The target was a cyclic nucleotide-binding domain-containing protein from Alphaproteobacteria.

Target sequence: MIETQNIQEMLNEIPLFSGCSPDVLSRMAKIVVERDCAKGEEIYHAGDEALDMFVLVNGLVSFTAGSGVSHLYVEKLMKRHMIFGWAALVPEHPRRLGSAKCLERSQLLVLNGDRVMEILGSDPQSGFVVMKRLCSMIASTFIDRR

Starting minibinder sequence: DDDDDDEEELLFFLIVISAFRQALRYLRQIAKRLEENGDGLSDEDIEFIRLFERALERYAADLRRELRRDDDDDERRLLQLLLV

Predicted starting complex, target first:
Amino acid sequence: MIETQNIQEMLNEIPLFSGCSPDVLSRMAKIVVERDCAKGEEIYHAGDEALDMFVLVNGLVSFTAGSGVSHLYVEKLMKRHMIFGWAALVPEHPRRLGSAKCLERSQLLVLNGDRVMEILGSDPQSGFVVMKRLCSMIASTFIDRR
Amino acid sequence: DDDDDDEEELLFFLIVISAFRQALRYLRQIAKRLEENGDGLSDEDIEFIRLFERALERYAADLRRELRRDDDDDERRLLQLLLV
Repeated sequence: MIETQNIQEMLNEIPLFSGCSPDVLSRMAKIVVERDCAKGEEIYHAGDEALDMFVLVNGLVSFTAGSGVSHLYVEKLMKRHMIFGWAALVPEHPRRLGSAKCLERSQLLVLNGDRVMEILGSDPQSGFVVMKRLCSMIASTFIDRR
Repeated sequence: DDDDDDEEELLFFLIVISAFRQALRYLRQIAKRLEENGDGLSDEDIEFIRLFERALERYAADLRRELRRDDDDDERRLLQLLLV
């Protein structure tokens, strides 16, 4: 179990959230749910509604999308302090494009996307920084696919 | 089965572009709030927003071009609705 103060400090070191106000980071730390995942456990599947985002504290997670018979097949490895599942921050809650699976025992922080967006909306300076980074992350999907 | 691959590609890009459009819309809304509060944006931040807008336009145009090459009217209508 991770203490709330340590969770707040971890969130500040996560590139997506680093530099958010201490109040924003504290509020986000309070909505975190910790999840321990076994090797081989699937976190979410293609087609699921994107409700939660995740931070990888320890372990290794793979994200895969596509059928493997087209050039759309994507495989990306998530390492410590990386985030995934960030489609949860899109208010219309798009469906997951792929599946996330723990390749080894992993420890995750789980954040509900709507609650994160409410917190970011209360502090526009922090919200701007995070949303700019989110736009960059989404845009990189286009570039990596080309 | 080439037709199935083409549909999967189009749907994948449509979903990503739609997510990007929504994220960019919220970014612009926050930027407007910052300007109204007297917390103006840097020239670099303004340029990033413009680059994101151009990237969205380019990728949407590419997707529309793929729709015209695929003469399946039902698929084309669905993809156009998702782009709007």

All structures and changes in binding described here were predicted by computer, not measured in the lab.

The first candidate, E8→L + F20→Y in the binder's first helix, was predicted to disfavor binding. E8 had hydrogen-bonded to target S67, including its backbone, which a leucine side chain cannot do. Y20 kept the phenylalanine's contacts with target C135, I138, A139 and F142, but brought a hydroxyl to a largely nonpolar patch. Either substitution could have been costly, and the starting sequence remained the working design.

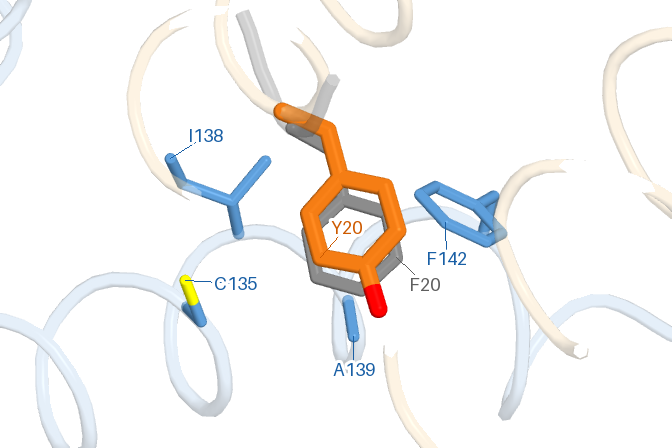
F20→Y is shown with the old side chain in gray, the new one in orange, and target C135, I138, A139 and F142 in blue. Here and below, any dashes link polar atoms that lie close in one sampled model; the text counts only contacts that most of the models share.

In terms of predicted binding, L24→I + L34→F was a large step backward from the working design. In the first helix, L24 had only grazed target C135, whereas L34 had nestled against target P124, Q125 and F128. The variant could not be placed reliably on the target, so crowding by the larger ring at position 34 was only a possible explanation.

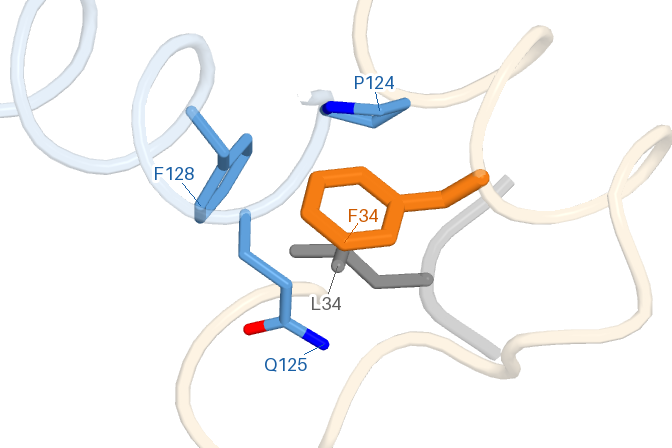
L34→F is shown beside target P124, Q125 and F128.

Variant Q22→S + L41→F showed a large loss in computed affinity. Q22 had touched target V90 and hydrogen-bonded to target E92, while L41, in the loop after the first helix, had leaned on target F128. No dependable binding arrangement emerged. Serine may have been too short to reach its partners, or phenylalanine too bulky for the loop's place at the interface.

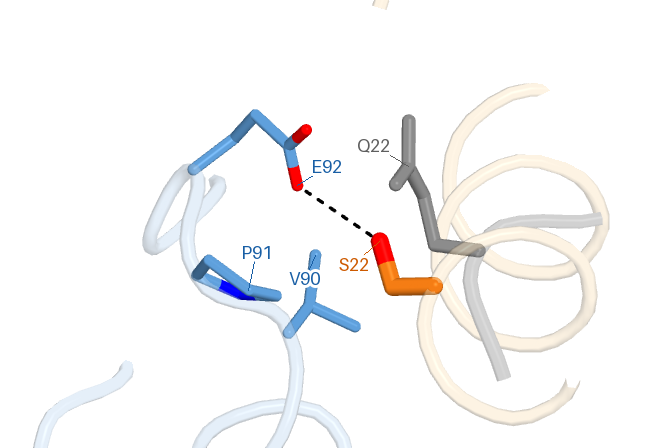
Q22→S is shown with target V90, P91 and E92.

E8→K + F13→L + I30→V + R33→N, all along the first helix, was predicted to strongly disfavor binding. E8 and R33 had hydrogen-bonded to target S67 and the backbone of target G121, respectively. F13 had rested on target R145, and I30 on target P124, G127, F128 and M131. Reversing one charge and shrinking three side chains plausibly loosened several footholds at once, but the new complex was too uncertain to confirm this.

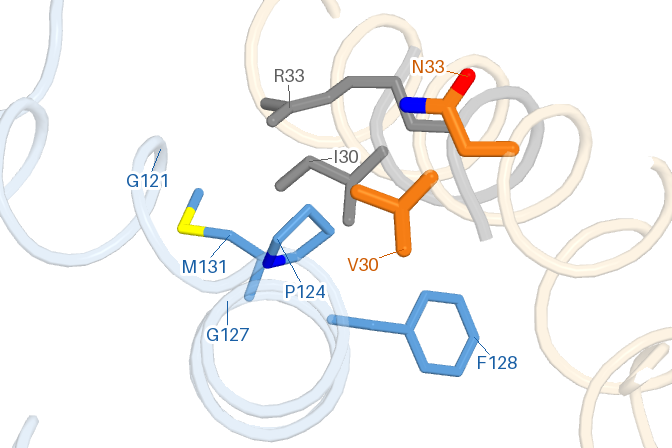
I30→V + R33→N is shown with target G121, P124, G127, F128 and M131.

For modelled binding, F12→E + F20→I + L27→N + F52→Y was a major setback. The binder shifted, and position 12 lost target L97 and T141, position 20 kept only target I138, and position 27 lost target K132 and C135. New hydrogen bonds joined E12 to target S70 and Y52, in the second helix, to target S136. These apparently could not repay the lost hydrophobic packing, perhaps because polar groups must give up bonds to water to make them.

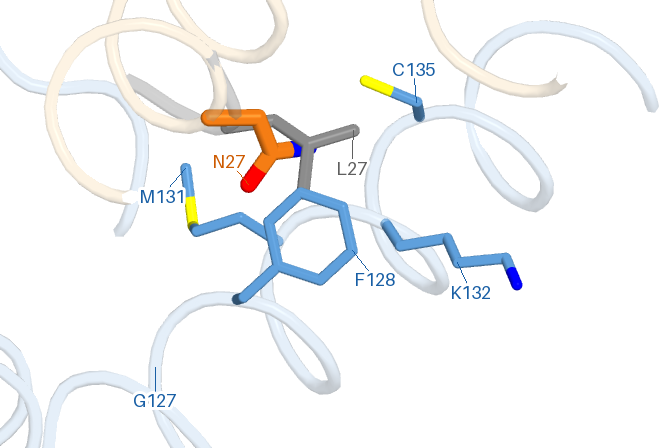
L27→N is shown among target G127, F128, M131, K132 and C135.

Variant L24→I + L82→N gave a gain in predicted affinity and became the working design. Position 24 still only brushed target C135, and position 82, in the binder's tail, had no lasting target contact before or after. Elsewhere, E66 in the second helix gained a salt bridge to target R145, but the substituted residues' own contacts did not explain the gain. Since I24 was acceptable here, L34→F became the likelier culprit in their earlier pairing.

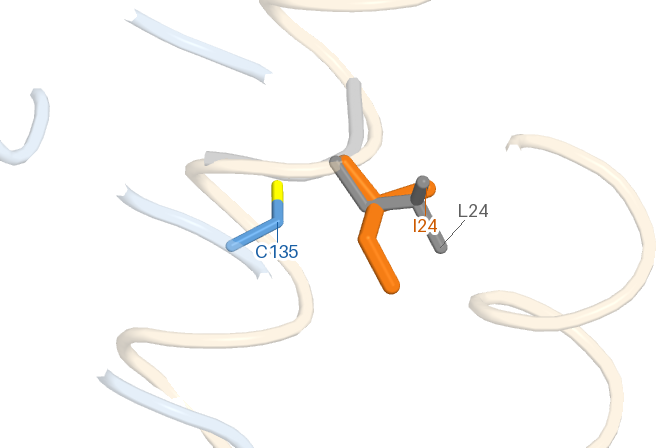
L24→I is shown next to target C135.

D45→N + L83→I had a roughly neutral influence on predicted binding and was not kept. In the second helix, N45 still lay against target F128 and replaced the salt bridge to target K132 with a hydrogen bond, suggesting that an uncharged polar partner could serve. Position 83 in the tail formed no stable contact either way, and binder A19 lost its contact with target W86.

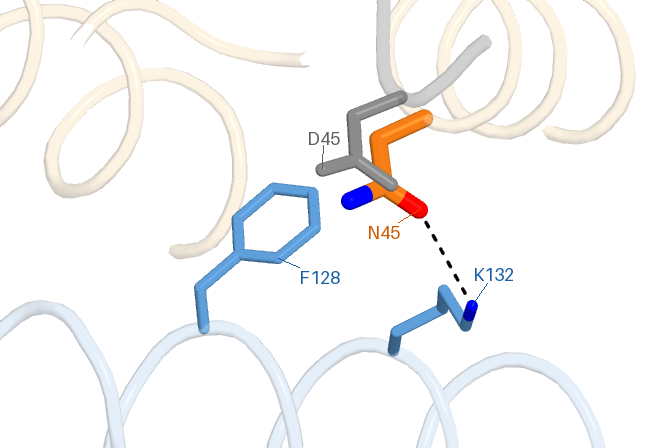
D45→N is shown with target F128 and K132.

In terms of computed binding, V16→I + Y26→V was neither a clear gain nor a clear loss, so the working design stood. In the first helix, position 16 kept target F142 and traded target T141 for L97, while position 26 kept target M131 and traded target M117 for P91. A few neighboring contacts disappeared, including that of binder I30 with target M131. Both sites seemed able to accept another hydrophobic side chain, although opposing effects could have cancelled.

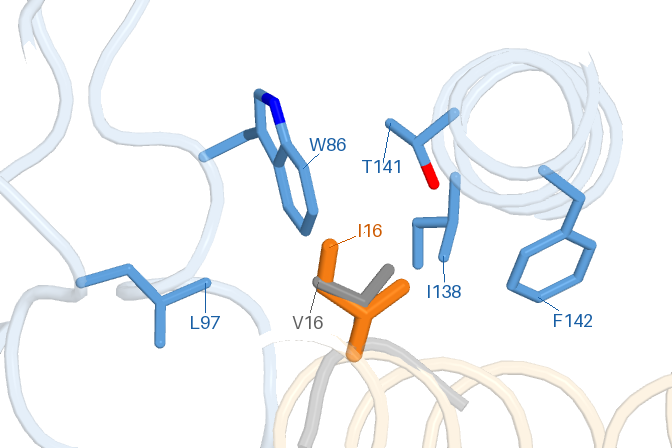
V16→I is shown with target W86, L97, I138, T141 and F142.

Variant F12→I + V16→Y + A31→M + L34→W suffered a steep loss in predicted affinity. In the working design, F12 lay against target A65, Y73, V74 and L97, V16 against target T141 and F142, and both A31 and L34 beside target F128. The candidate removed the ring at position 12 and enlarged the other three side chains. That may have left a gap at one site and crowding at the others, though no trustworthy structure resulted.

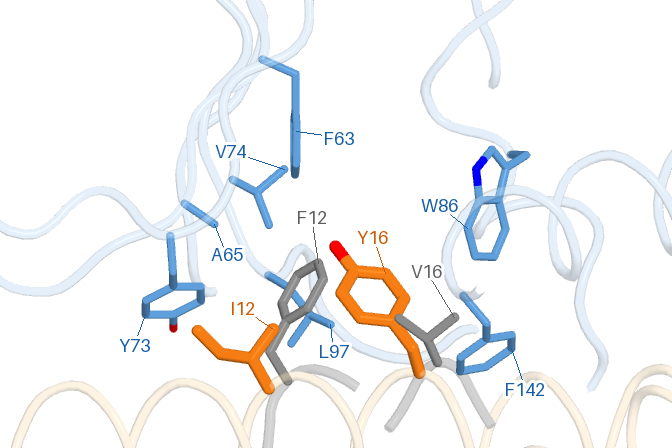
F12→I + V16→Y is shown laid onto the earlier design's pose, with target F63, A65, Y73, V74, W86, L97 and F142.

F12→R + F13→Y + Q22→R + E75→A was computed to weigh heavily against binding. The binder moved, and positions 12 and 13 lost their hold, the latter having rested on target T141, F142 and R145. Binder I17 also left target F142, while loop position 75 remained unengaged. R22 did form a salt bridge with target E92, but this attractive charge pair seemed a poor exchange for the packing lost along the first helix.

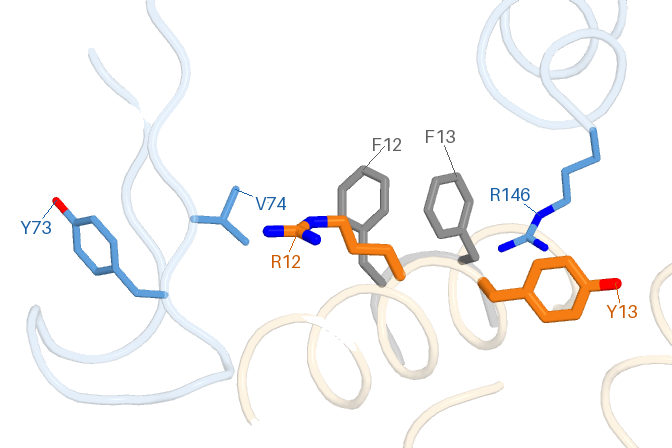
F12→R + F13→Y is shown with the old binder laid onto the new pose, near target Y73, V74 and R146.

For predicted binding, F13→D + I17→T + A19→L + F20→W was a step backward. D13 formed salt bridges with target R145 and R146, L19 reached target P94 and L97, and W20 hydrogen-bonded to the backbone of target C135. However, binder positions 13, 17, 20 and 59 all stopped packing against target F142. Stripping partners from that hydrophobic ring may have outweighed the new interactions.

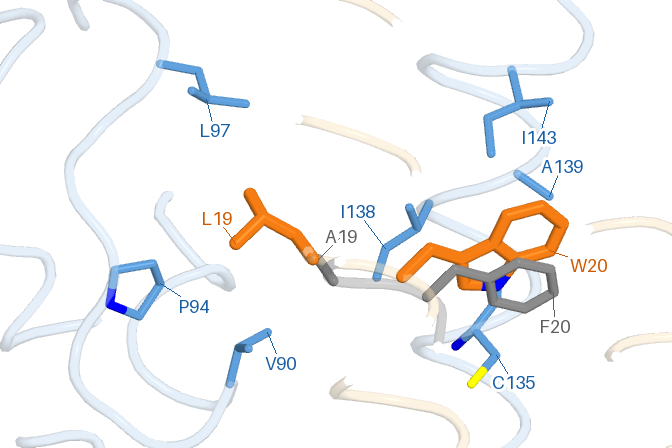
F20→W + A19→L is shown with target V90, P94, L97, C135, I138, A139 and I143.

Variant F12→Y + L41→D lost a great deal of modelled affinity. It added a hydroxyl to the ring that had faced target A65, Y73, V74 and L97, and put a negative charge where leucine had covered target F128. Burying either polar group could be expensive, but the binder's placement was too uncertain to tell which mattered.

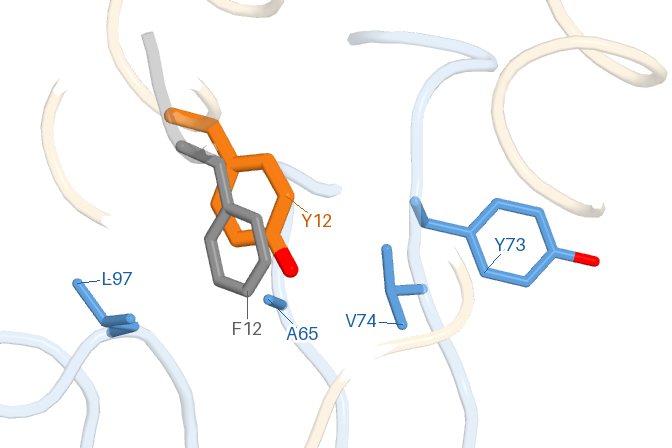
F12→Y is shown with target A65, Y73, V74 and L97.

V16→S + I24→P, within the binder's first helix, was predicted to sharply disfavor binding. Serine removed the nonpolar surface that had met target T141 and F142. I24 had hardly touched target C135, but proline lacks the backbone hydrogen that helical bonding needs, so it may have distorted the helix carrying most of the interface. No reliable complex was obtained.

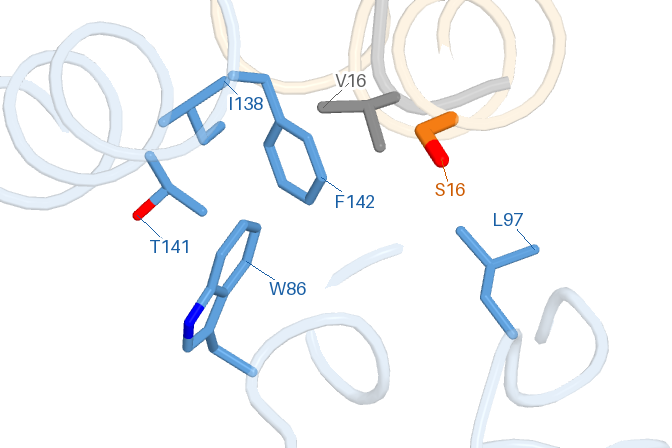
V16→S is shown with target W86, L97, I138, T141 and F142.

In terms of predicted binding, A19→L + I30→F + L34→I + L83→I was an improvement, and all four substitutions entered the working design. F30 kept the contacts with target P124, G127, F128 and M131 and extended to target L120 and G121. L19 retained target V90 and exchanged target W86 for P94, while I34 preserved the packing on target P124, Q125 and F128. I83 found no steady partner, and binder Y59 gained target A139. Fuller coverage of a nonpolar patch by F30 was a plausible cause, though no candidate isolated it.

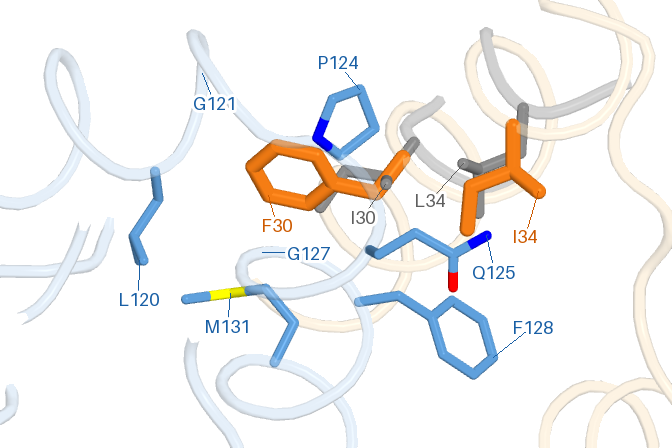
I30→F + L34→I is shown with target L120, G121, P124, Q125, G127, F128 and M131.

Variant Q22→F + A23→F + N37→R + D39→S brought a large drop in computed affinity. The small A23 had sat just within reach of target M131, L134, C135 and I138. F23 pressed against target W86, L89, M131 and I138, and F22 against target V90 and P91, while R37 and S39 stayed near target P124 and Q125. The binder shifted, pulling D5 off target S67 and H71 and F12 off target L97. The added rings may have wedged the helix out of position even as they made contacts of their own.

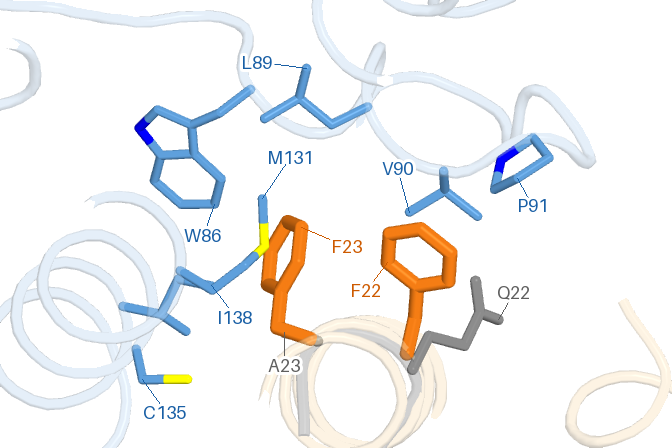
A23→F + Q22→F is shown with target W86, L89, V90, P91, M131, C135 and I138.

R76→I + V84→Y, toward the binder's C-terminus, was predicted to disfavor binding. Neither position had engaged the target consistently, and only Y84 did afterward, lying against target E92. Distant contacts rearranged: binder F20 gained target F142, for example, while binder F52 lost target K132 and binder Y59 lost target A139. These mixed changes offered no clear explanation.

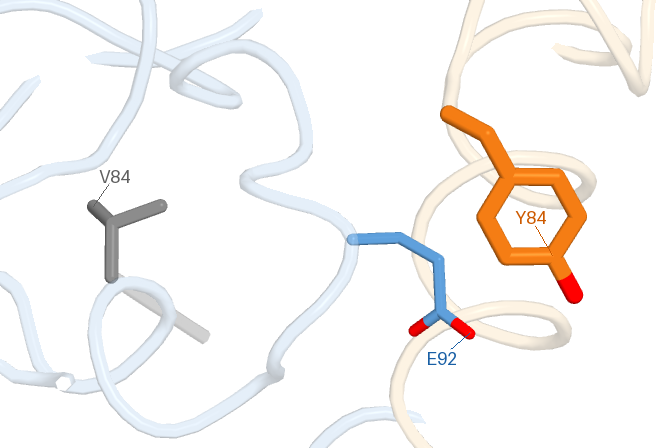
V84→Y is shown near target E92, with the old binder laid onto the new pose.

For modelled binding, D45→N + Q80→R was about level with the working design and was not adopted. N45 again stayed against target F128 and turned the salt bridge to target K132 into a hydrogen bond, while position 80 in the tail remained without a stable partner. This strengthened the inference that position 45 did not need its charge.

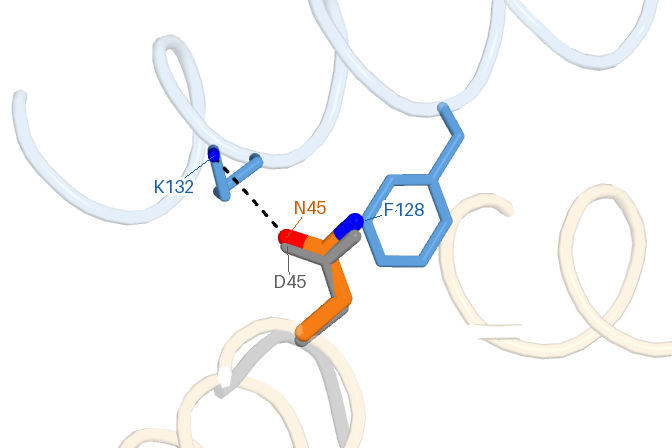
D45→N is shown beside target F128 and K132.

Variant F13→Y + L19→I + F48→I + E66→D left predicted affinity essentially unchanged and was set aside. The binder repositioned, with residue 13 moving from target T141, F142 and R145 to L72, and residue 19 trading target V90 for I138. In the second helix, I48 still met target K132, but the shorter D66 lost the salt bridge to target R145. Binder D5 and E8 also released target S67. Fresh packing, including binder F12 on target F142 and binder V16 on target I143, may have compensated.

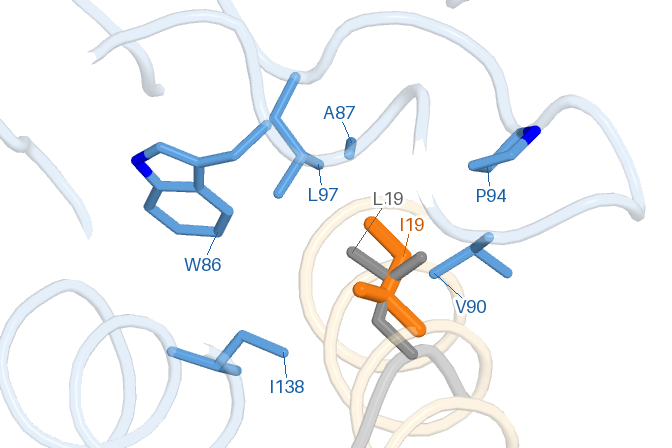
L19→I is shown with target W86, A87, V90, P94, L97 and I138.

L27→Y + L79→V was predicted to strongly disfavor binding. L27 had fitted among target F128, M131 and K132, whereas L79 in the tail had no persistent contact. Suspicion therefore fell on the larger, more polar tyrosine, although the variant yielded no convincing complex in which to check its fit.

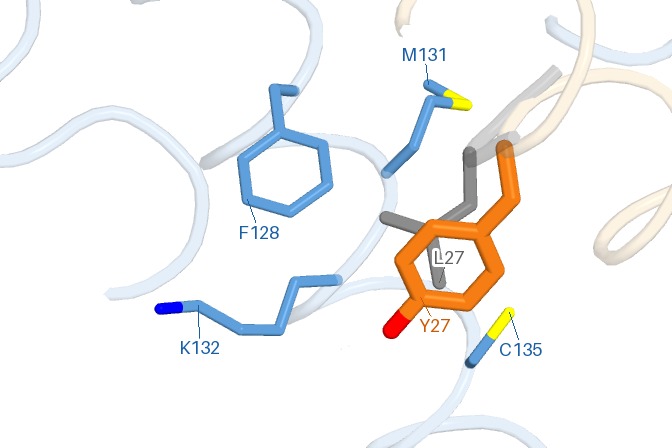
L27→Y is shown with target F128, M131, K132 and C135.

The best design overall carried A19→L + L24→I + I30→F + L34→I + L82→N + L83→I. It was predicted to bind better than the starting design, and its interface was modelled with confidence.

Final sequence: DDDDDDEEELLFFLIVISLFRQAIRYLRQFAKRIEENGDGLSDEDIEFIRLFERALERYAADLRRELRRDDDDDERRLLQLNIV

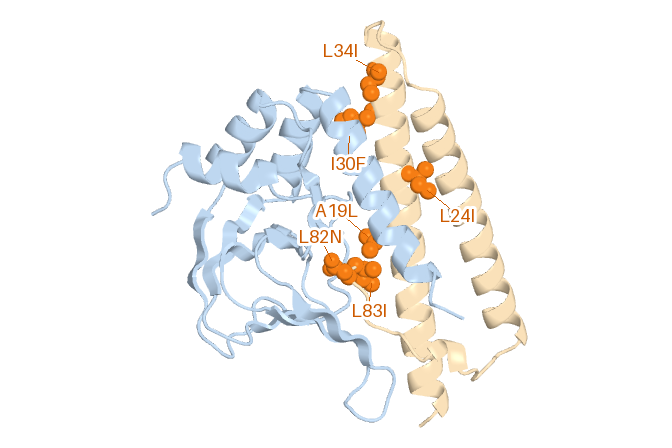
The whole final complex is shown with the target in pale blue, the binder in pale orange, and the side chains that differ from the start as orange spheres.

Taken together, the predictions favored a long hydrophobic face on the binder's first helix, although every substitution came with others and so each preference remained an inference. At one end, phenylalanine at position 12 met target A65 and L97, while F13, I17 and a valine or isoleucine at 16 covered target F142. In the middle, an aliphatic residue at 19 lay by target P94, and phenylalanine at 20 met target C135, I138 and A139. At the other end, target F128 was best served by leucine at 27, phenylalanine at 30, leucine or isoleucine at 34, and leucine at loop position 41. The second helix added the aromatic F52 and Y59, and offered target K132 a polar partner at 45, either aspartate or asparagine.

The predictions argued against charged or polar replacements at binder positions 12, 27 and 41, aromatic rings at 23 and 34, and proline within the first helix. They also discouraged giving up nonpolar packing for extra salt bridges or hydrogen bonds. They favored keeping target F128 and F142 covered, and adding bulk only where it could fit without displacing the helix.